Scientist: The target is a cystatin domain-containing protein from asterids, with this sequence: MSLPIKNVSAPEVIETAQFAVAEHNKKADSTLKFRSVVRGEYQVVAGMNYRLIIAAKDGGIAGKFEAVVYARPWAHYKRLTSFTKV

The starting binder is this nanobody: QVKLEESGGGLVQAGGSLRLSCAASGRTSSIVYMGWFRQTPGKERELVAAIIIITGLTHYADSVKGRFTISRDNAKSTVYLQMNSLKPEDTAVYYCAALDTVDPRFYWGPGTQVTVSS

Co-folded model of the target and the binder:
């Protein structure tokens, strides 16, 4: 069951989105510059699954990207599941 | 803005029972998930049992299914963990957790030690 993120500027949301952009850049040899979280949702069971719409710049051109991130914040663990331009 | 207070931990013989309680205070109307985690030295915290507040749906770790029951007092912002048929491997610090939907973040209680002697 997914719940909408009411505060997209919350520290843990921002950190998760920054991780997603950084991990994508590393894996895809890309240079996206994180701007903001536009919207998102999460599910919680044994950890948190985030689905975020992130605003970022690709070579100075604004774009929006969907990131799916699994996190266990108490263990300082995050894993990028998918990252796609939308 | 959410505070969790735990009680009920202690020392018990294998096969025995304990009941943990966790009372939430503060901005409790935005809590969407409450649960119990446990941690042994050198390992990360692991989920034991959780309840989704709105739906009442529960989830249990495989190692505790059939032995532990999570429940909630609807009139109070309190959740319980009934632990039956306790085993030495259930020995851990047990933490109450709550997830607030406004700033989605976990809030934690201070933890309570459960020790199961053989």
């Amino acid at each position: 069951m997914s719940l909408p993120i009411k505060n997209v500027s919350a520290p843990e949301v921002i950190e998760t989105a920054q991780f997603a952009v950084a991990e994508h850049n590393k894996k895809a040899d890309s240079t996206l510059k994180f701007r903001s979280v536009v919207r998102g949702e999460y599910q919680v069971v044994a950890g948190m699954n985030y689905r975020l719409i992130i605003a970022a710049k690709d070579g100075g051109i604004a774009g929006k990207f969907e990131a799916v991130v699994y996190a266990r914040p108490w263990a300082h663990y995050k894993r990028l599941t998918s990252f796609t331009k939308v | 803005q959410v505070k969790l207070e735990e009680s009920g931990g202690g020392l018990v013989q294998a096969g025995g029972s304990l009941r943990l309680s966790c009372a939430a205070s503060g901005r409790t109307s935005s809590i969407v998930y409450m649960g119990w985690f446990r941690q042994t030295p050198g390992k990360e915290r692991e989920l034991v049992a959780a309840i989704i507040i709105i739906t009442g749906l529960t989830h249990y770790a495989d190692s505790v299914k059939g032995r532990f029951t999570i429940s909630r007092d609807n009139a109070k912002s309190t959740v319980y963990l009934q632990m039956n048929s306790l085993k030495p491997e259930d020995t851990a610090v047990y933490y109450c957790a709550a997830l607030d939907t406004v700033d989605p973040r976990f809030y934690w209680g201070p933890g309570t030690q459960v020790t199961v002697s053989s």

All structures and binding outcomes here are computed predictions, not measurements.

What's the binding verdict on isoleucine in place of the binder's Thr101 and glutamate in place of Asp103, numbering sequentially along the chain?

Colleague: Unfavorable: much weaker predicted binding. In the binder's CDR3 loop, Thr101 hydrogen-bonds to target Tyr42 and rests against Lys6, while Asp103 hydrogen-bonds to target Asn7. Isoleucine lacks the hydroxyl and glutamate may overreach, though the variant cannot be placed reliably.

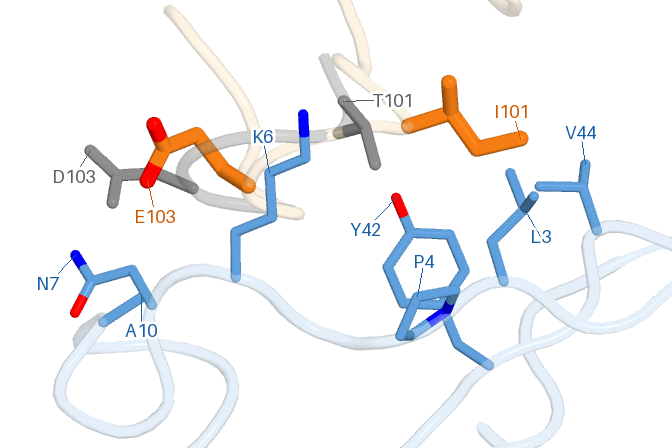
Isoleucine at 101 and glutamate at 103 near target Lys6, Asn7 and Tyr42, with old side chains gray, new ones orange and target residues blue. These views use one predicted model apiece and draw its polar contacts as dashes; the description keeps to bonds found in a majority of the models.

Scientist: Does leucine in place of Asp100, with serine in place of Thr101, push affinity up or down?

Colleague: Down, by prediction. Binder Asp100 only grazes target Tyr42, and serine keeps threonine's hydroxyl but loses its methyl group. The new contacts are uncertain; reduced packing or an altered loop shape could be responsible.

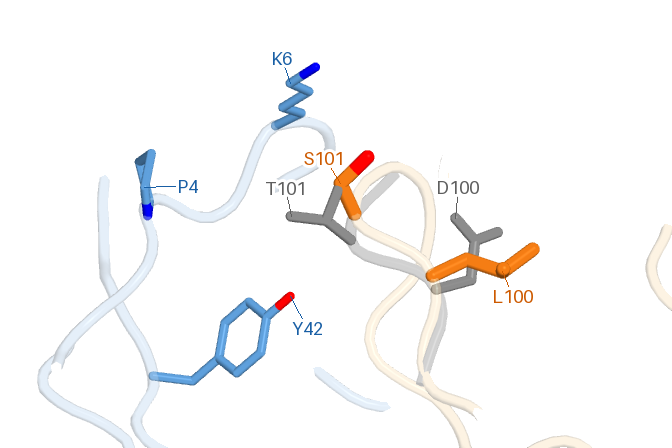
Leucine at 100 and serine at 101 near target Lys6 and Tyr42.

Scientist: Stronger or weaker, with alanine in place of Tyr33 and valine in place of Leu99?

Colleague: Weaker, as modelled. Binder Tyr33, in CDR1, lies against target Val44 and hydrogen-bonds to the Val45 backbone. Binder Leu99, in CDR3, covers target Tyr42, Val44 and Met48. No dependable arrangement emerges, but smaller side chains probably cover this hydrophobic strand surface poorly.

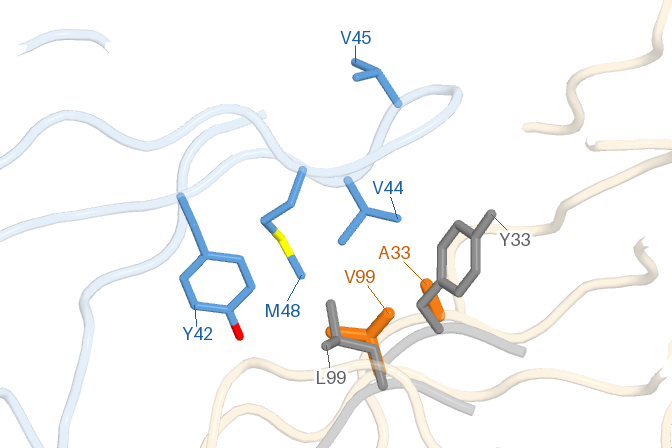
Alanine at 33 and valine at 99 near target Tyr42, Val44, Val45 and Met48.

Scientist: Does histidine in place of Tyr33, with leucine in place of Pro104, strengthen binding?

Colleague: No, predicted binding stays about the same, so neither swap is kept. His33 meets target Tyr42 and Val44 but lacks the backbone hydrogen bond. Leu104, in CDR3, retains proline's contacts with target Ile5 and Tyr42, though not Val13. Elsewhere, binder Val32, Thr55 and Leu99 lose packing against target Leu3, Met1 and Val44, respectively. Keeping a ring and a hydrophobic side chain may preserve enough of the fit.

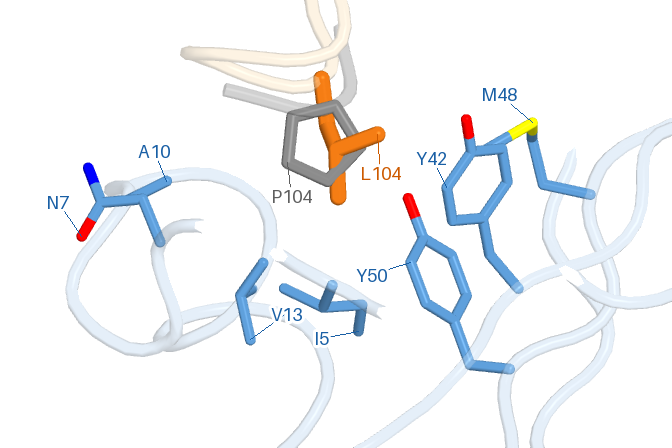
Leucine at 104 near target Ile5, Val13 and Tyr42.

Scientist: With threonine in place of Tyr33 and glutamine in place of Phe106, is the binder expected to keep, gain or lose binding?

Colleague: Likely to lose a great deal. Phe106, in CDR3, sits against target Met48 and Trp74. The variant's position is unresolved, but trading two aromatic rings for polar groups plausibly suits these nonpolar partners badly.

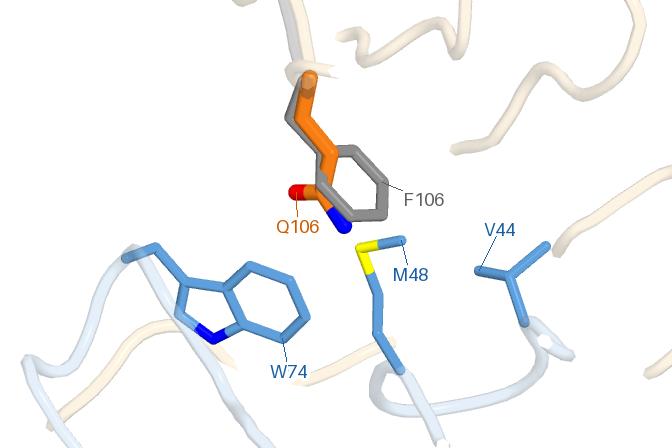
Glutamine at 106, overlaid on the earlier pose, near target Met48 and Trp74.

Scientist: What's the verdict on serine in place of both Val32 and Asp103?

Colleague: Unfavorable: far weaker computed binding. Val32, in CDR1, contacts target Leu3, and binder Asp103 meets target Asn7 and Ala10. Serine may be too polar for the first role and too short for the second, although there is no trustworthy complex to confirm either.

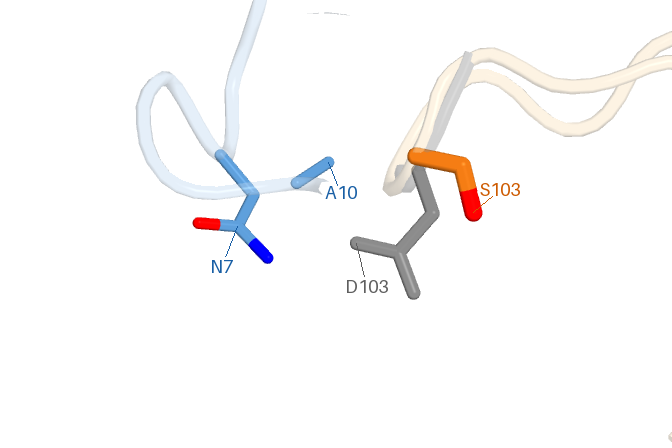
Serine at 103 near target Asn7 and Ala10.

Scientist: Does affinity go up or down with asparagine in place of Tyr33 and serine in place of Leu99?

Colleague: Sharply down, in the prediction. Both original residues press against target Val44. Where their replacements sit is unclear, but small polar groups would presumably gain little by leaving water for that greasy surface.

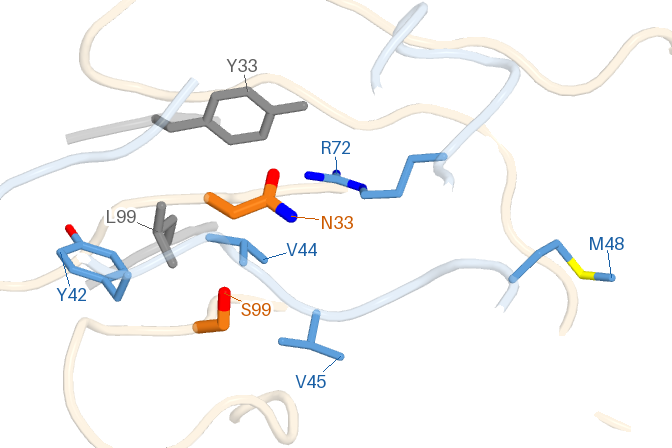
Asparagine at 33 and serine at 99 near target Tyr42, Val44 and Met48.

Scientist: Pick the word for asparagine in place of Tyr33 with phenylalanine in place of Leu99: stronger or weaker?

Colleague: Weaker, by a large predicted margin, and again without a settled binding position. A big hydrophobic residue at 99 does not rescue the design carrying Asn33. The ring might crowd target Tyr42, Val44 and Met48, or losing the binder's tyrosine might dominate.

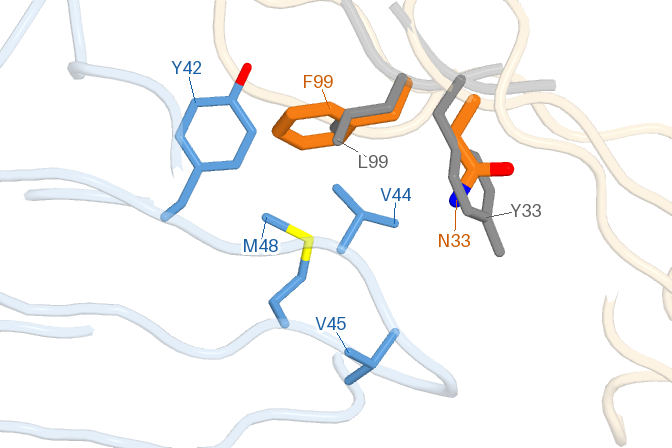
Asparagine at 33 and phenylalanine at 99 near target Tyr42, Val44 and Met48.

Scientist: Does alanine in place of Leu99, with aspartate in place of Phe106, strengthen binding?

Colleague: No, modelled binding gets much weaker. Both original side chains touch target Met48. The new geometry is unreliable, but this step probably strips away hydrophobic cover while putting a charge, costly to bury, beside target Trp74.

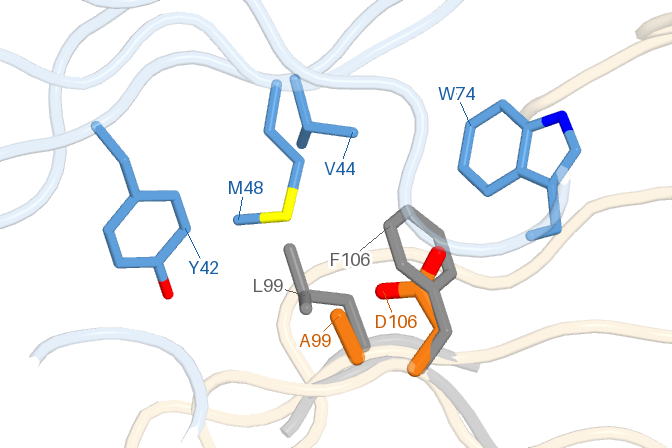
Alanine at 99 and aspartate at 106, overlaid on the earlier pose, near target Met48 and Trp74.

Scientist: Should tyrosine in place of Leu99, with glycine in place of Arg105, keep, gain or lose binding?

Colleague: It is expected to lose heavily, so the starting sequence remains the working design. Arg105, in CDR3, only brushes target Glu12. With no clear bound structure, I can only suggest that tyrosine is too bulky for leucine's site or that glycine loosens the loop.

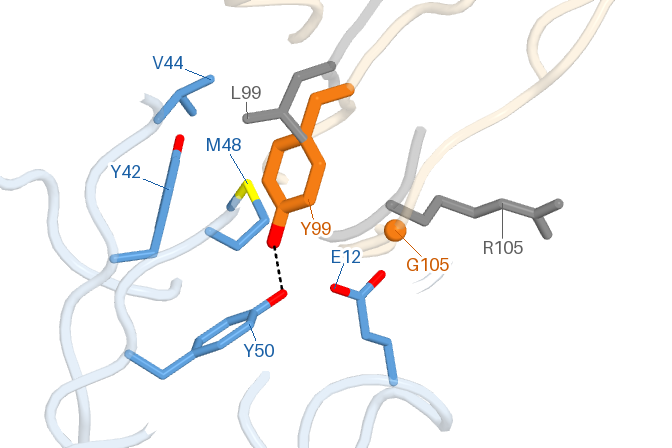
Tyrosine at 99 and glycine at 105 near target Glu12, Tyr42 and Met48.

Scientist: What's the binding verdict on leucine in place of both Val102 and Pro104?

Colleague: Favorable: stronger predicted binding, and both swaps enter the working design. Binder position 102 stays peripheral, its light contacts shifting from target Lys6 and Asn7 to Asn7 and Ala10. Leu104 again meets target Ile5 and Tyr42 but not Val13. Binder Val32 and Leu99 lose packing against target Leu3 and Val44, respectively, and binder Asp103 loses its hydrogen bond, so contacts don't explain the gain. Leu104 was neutral alongside His33, and neither swap can take sole credit.

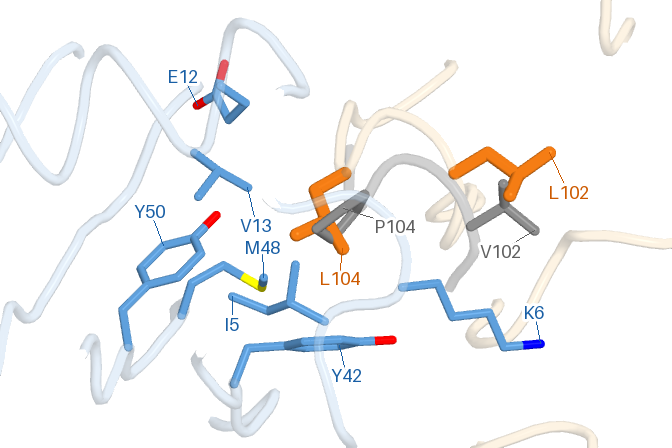
Leucines at 102 and 104 near target Ile5, Lys6, Val13 and Tyr42.

Scientist: From there, does leucine in place of Ile52, with tyrosine in place of Phe106, push affinity up or down?

Colleague: Up, as computed, and both are carried forward. Position 52, in CDR2, skims target Leu3 before and after. Tyr106 keeps the ring against target Met48 and Trp74, which probably suits that nonpolar patch, but its hydroxyl shows no new hydrogen bond. Binder Leu99 and Thr101 lose packing against target Tyr42 and Lys6, respectively. The source of the improvement is unclear.

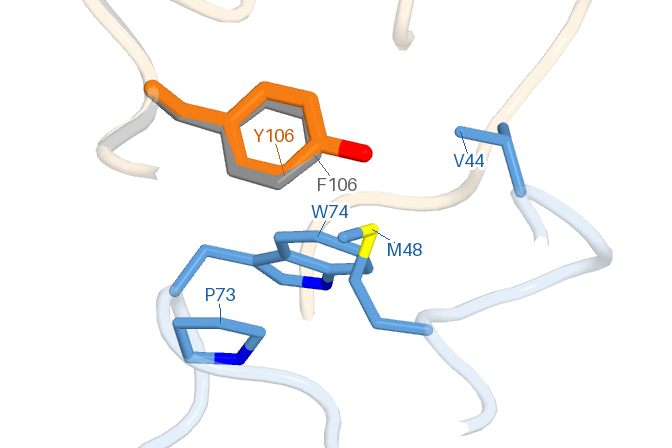
Tyrosine at 106 near target Met48, Pro73 and Trp74.

Scientist: Stronger or weaker, with leucine in place of Asp100 and threonine in place of Asp103?

Colleague: Predicted weaker than the working design. Neither residue at 100 holds a steady contact, and both residues at 103 only graze target Ala10 and Glu12. Those contacts offer no explanation; perhaps the aspartates help shape the loop.

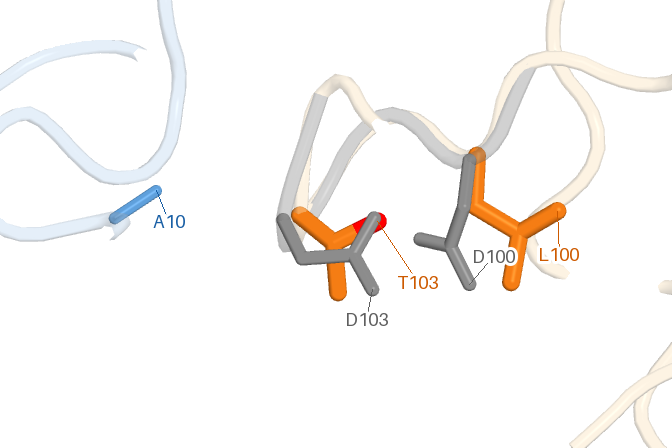
Leucine at 100 and threonine at 103, shown with target Ala10.

Scientist: Does threonine in place of Leu52, with arginine in place of Leu104, strengthen binding?

Colleague: No, predicted binding gets far weaker. In the working design, Leu52 scarcely reaches target Leu3, whereas Leu104 nestles against target Ile5, Glu12 and Tyr42. A long, charged arginine may fit badly there despite the nearby glutamate, but the variant has no convincing placement and the swaps aren't separated.

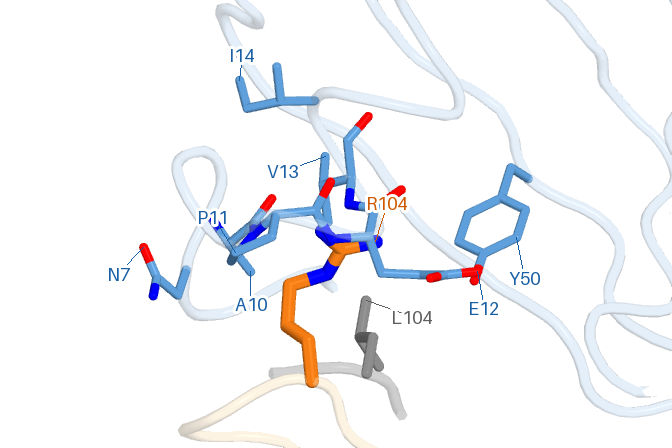
Arginine at 104, overlaid on the earlier pose, near target Glu12, Val13 and Tyr50.

Scientist: Would phenylalanine in place of Leu102, with methionine in place of Arg105, keep, gain or lose binding?

Colleague: A large loss is expected. Binder Leu102 now makes a backbone hydrogen bond to target Asn7, and binder Arg105 lightly touches target Pro11. Neither contact obviously needs the original side chain, and the new ones are unknown, so a change in loop conformation is only a guess.

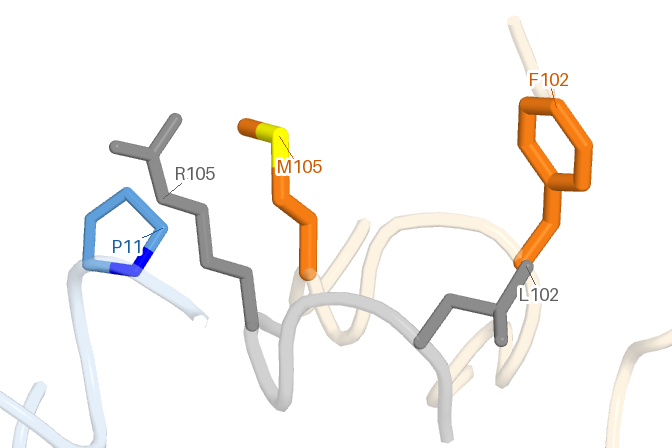
Phenylalanine at 102 and methionine at 105, overlaid on the earlier pose, with target Pro11.

Scientist: What's the verdict on valine in place of Leu99 and glycine in place of Leu104?

Colleague: Unfavorable: much weaker modelled binding, with no well-defined complex. Leu99 rests on target Met48, and Leu104 on target Ile5, Glu12 and Tyr42. Shrinking both probably leaves gaps, and glycine may make the loop costlier to order.

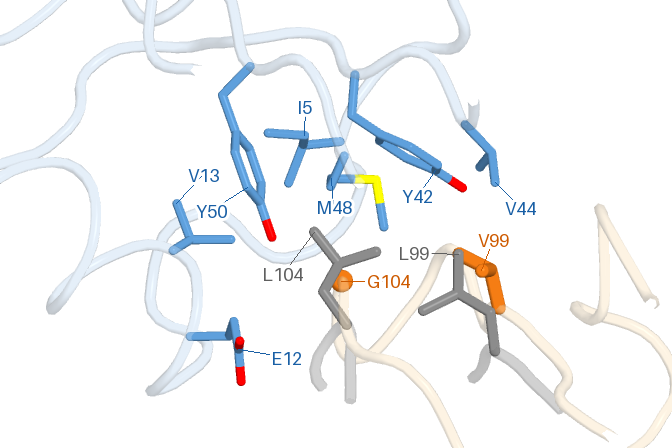
Valine at 99 and glycine at 104 near target Ile5, Glu12, Tyr42 and Met48.

Scientist: Does histidine in place of Tyr33, with glycine in place of Ala50, move affinity up or down?

Colleague: Far down, by prediction. Tyr33 leans on target Val44, which Ala50, in CDR2, just reaches. The variant's contacts can't be assigned. His33 was tolerated in an earlier step, so the trouble may lie in Gly50, the combination or the changed surroundings.

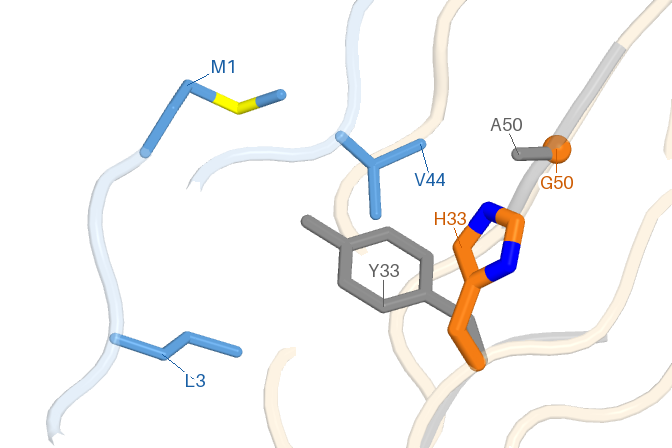
Histidine at 33 and glycine at 50, overlaid on the earlier pose, near target Leu3 and Val44.

Scientist: Which design comes out best?

Colleague: The one with leucine in place of Ile52, Val102 and Pro104, and tyrosine in place of Phe106. Its predicted binding is far better than the start's, with moderate confidence in the interface. Its sequence is: QVKLEESGGGLVQAGGSLRLSCAASGRTSSIVYMGWFRQTPGKERELVAAILIITGLTHYADSVKGRFTISRDNAKSTVYLQMNSLKPEDTAVYYCAALDTLDLRYYWGPGTQVTVSS

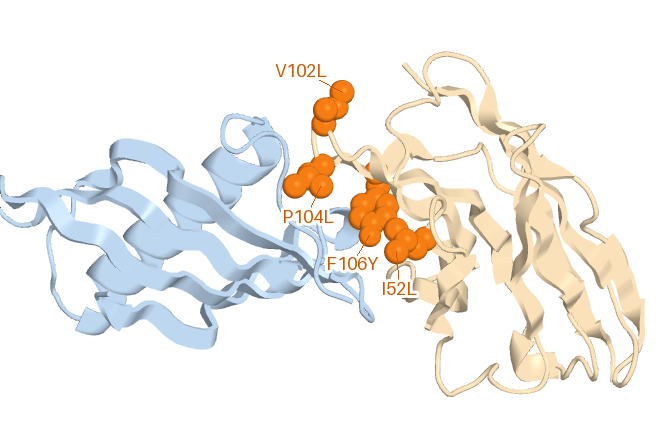
The whole final complex, target pale blue and binder pale orange, with side chains that differ from the start as orange spheres.

Scientist: What does this target want from a binder?

Colleague: The predictions favor well-sized hydrophobic and aromatic side chains: a ring at 33 against target Val44, leucine at 99 against target Met48, leucine at 104 against target Ile5, Glu12 and Tyr42, and an aromatic at 106 against target Met48 and Trp74. The backbone of binder Leu102 adds a hydrogen bond to target Asn7.

Untested positions complete the modelled interface. Framework Phe37 and Trp108 contact target Trp74, which also takes a backbone hydrogen bond with binder Arg45. Binder Glu44 forms a salt bridge with target Arg72, while binder Leu47, Leu57 and His59 meet target Ala46, Met1 and Val45, respectively.

The predictions disfavor losing the rings at 33 and 106, shrinking or enlarging Leu99, and putting arginine or glycine at 104. Every step replacing binder Asp100, Thr101, Asp103 or Arg105 also fares worse, so even lightly touching loop residues deserve caution. Because all swaps come in pairs, each preference for a single position remains an inference.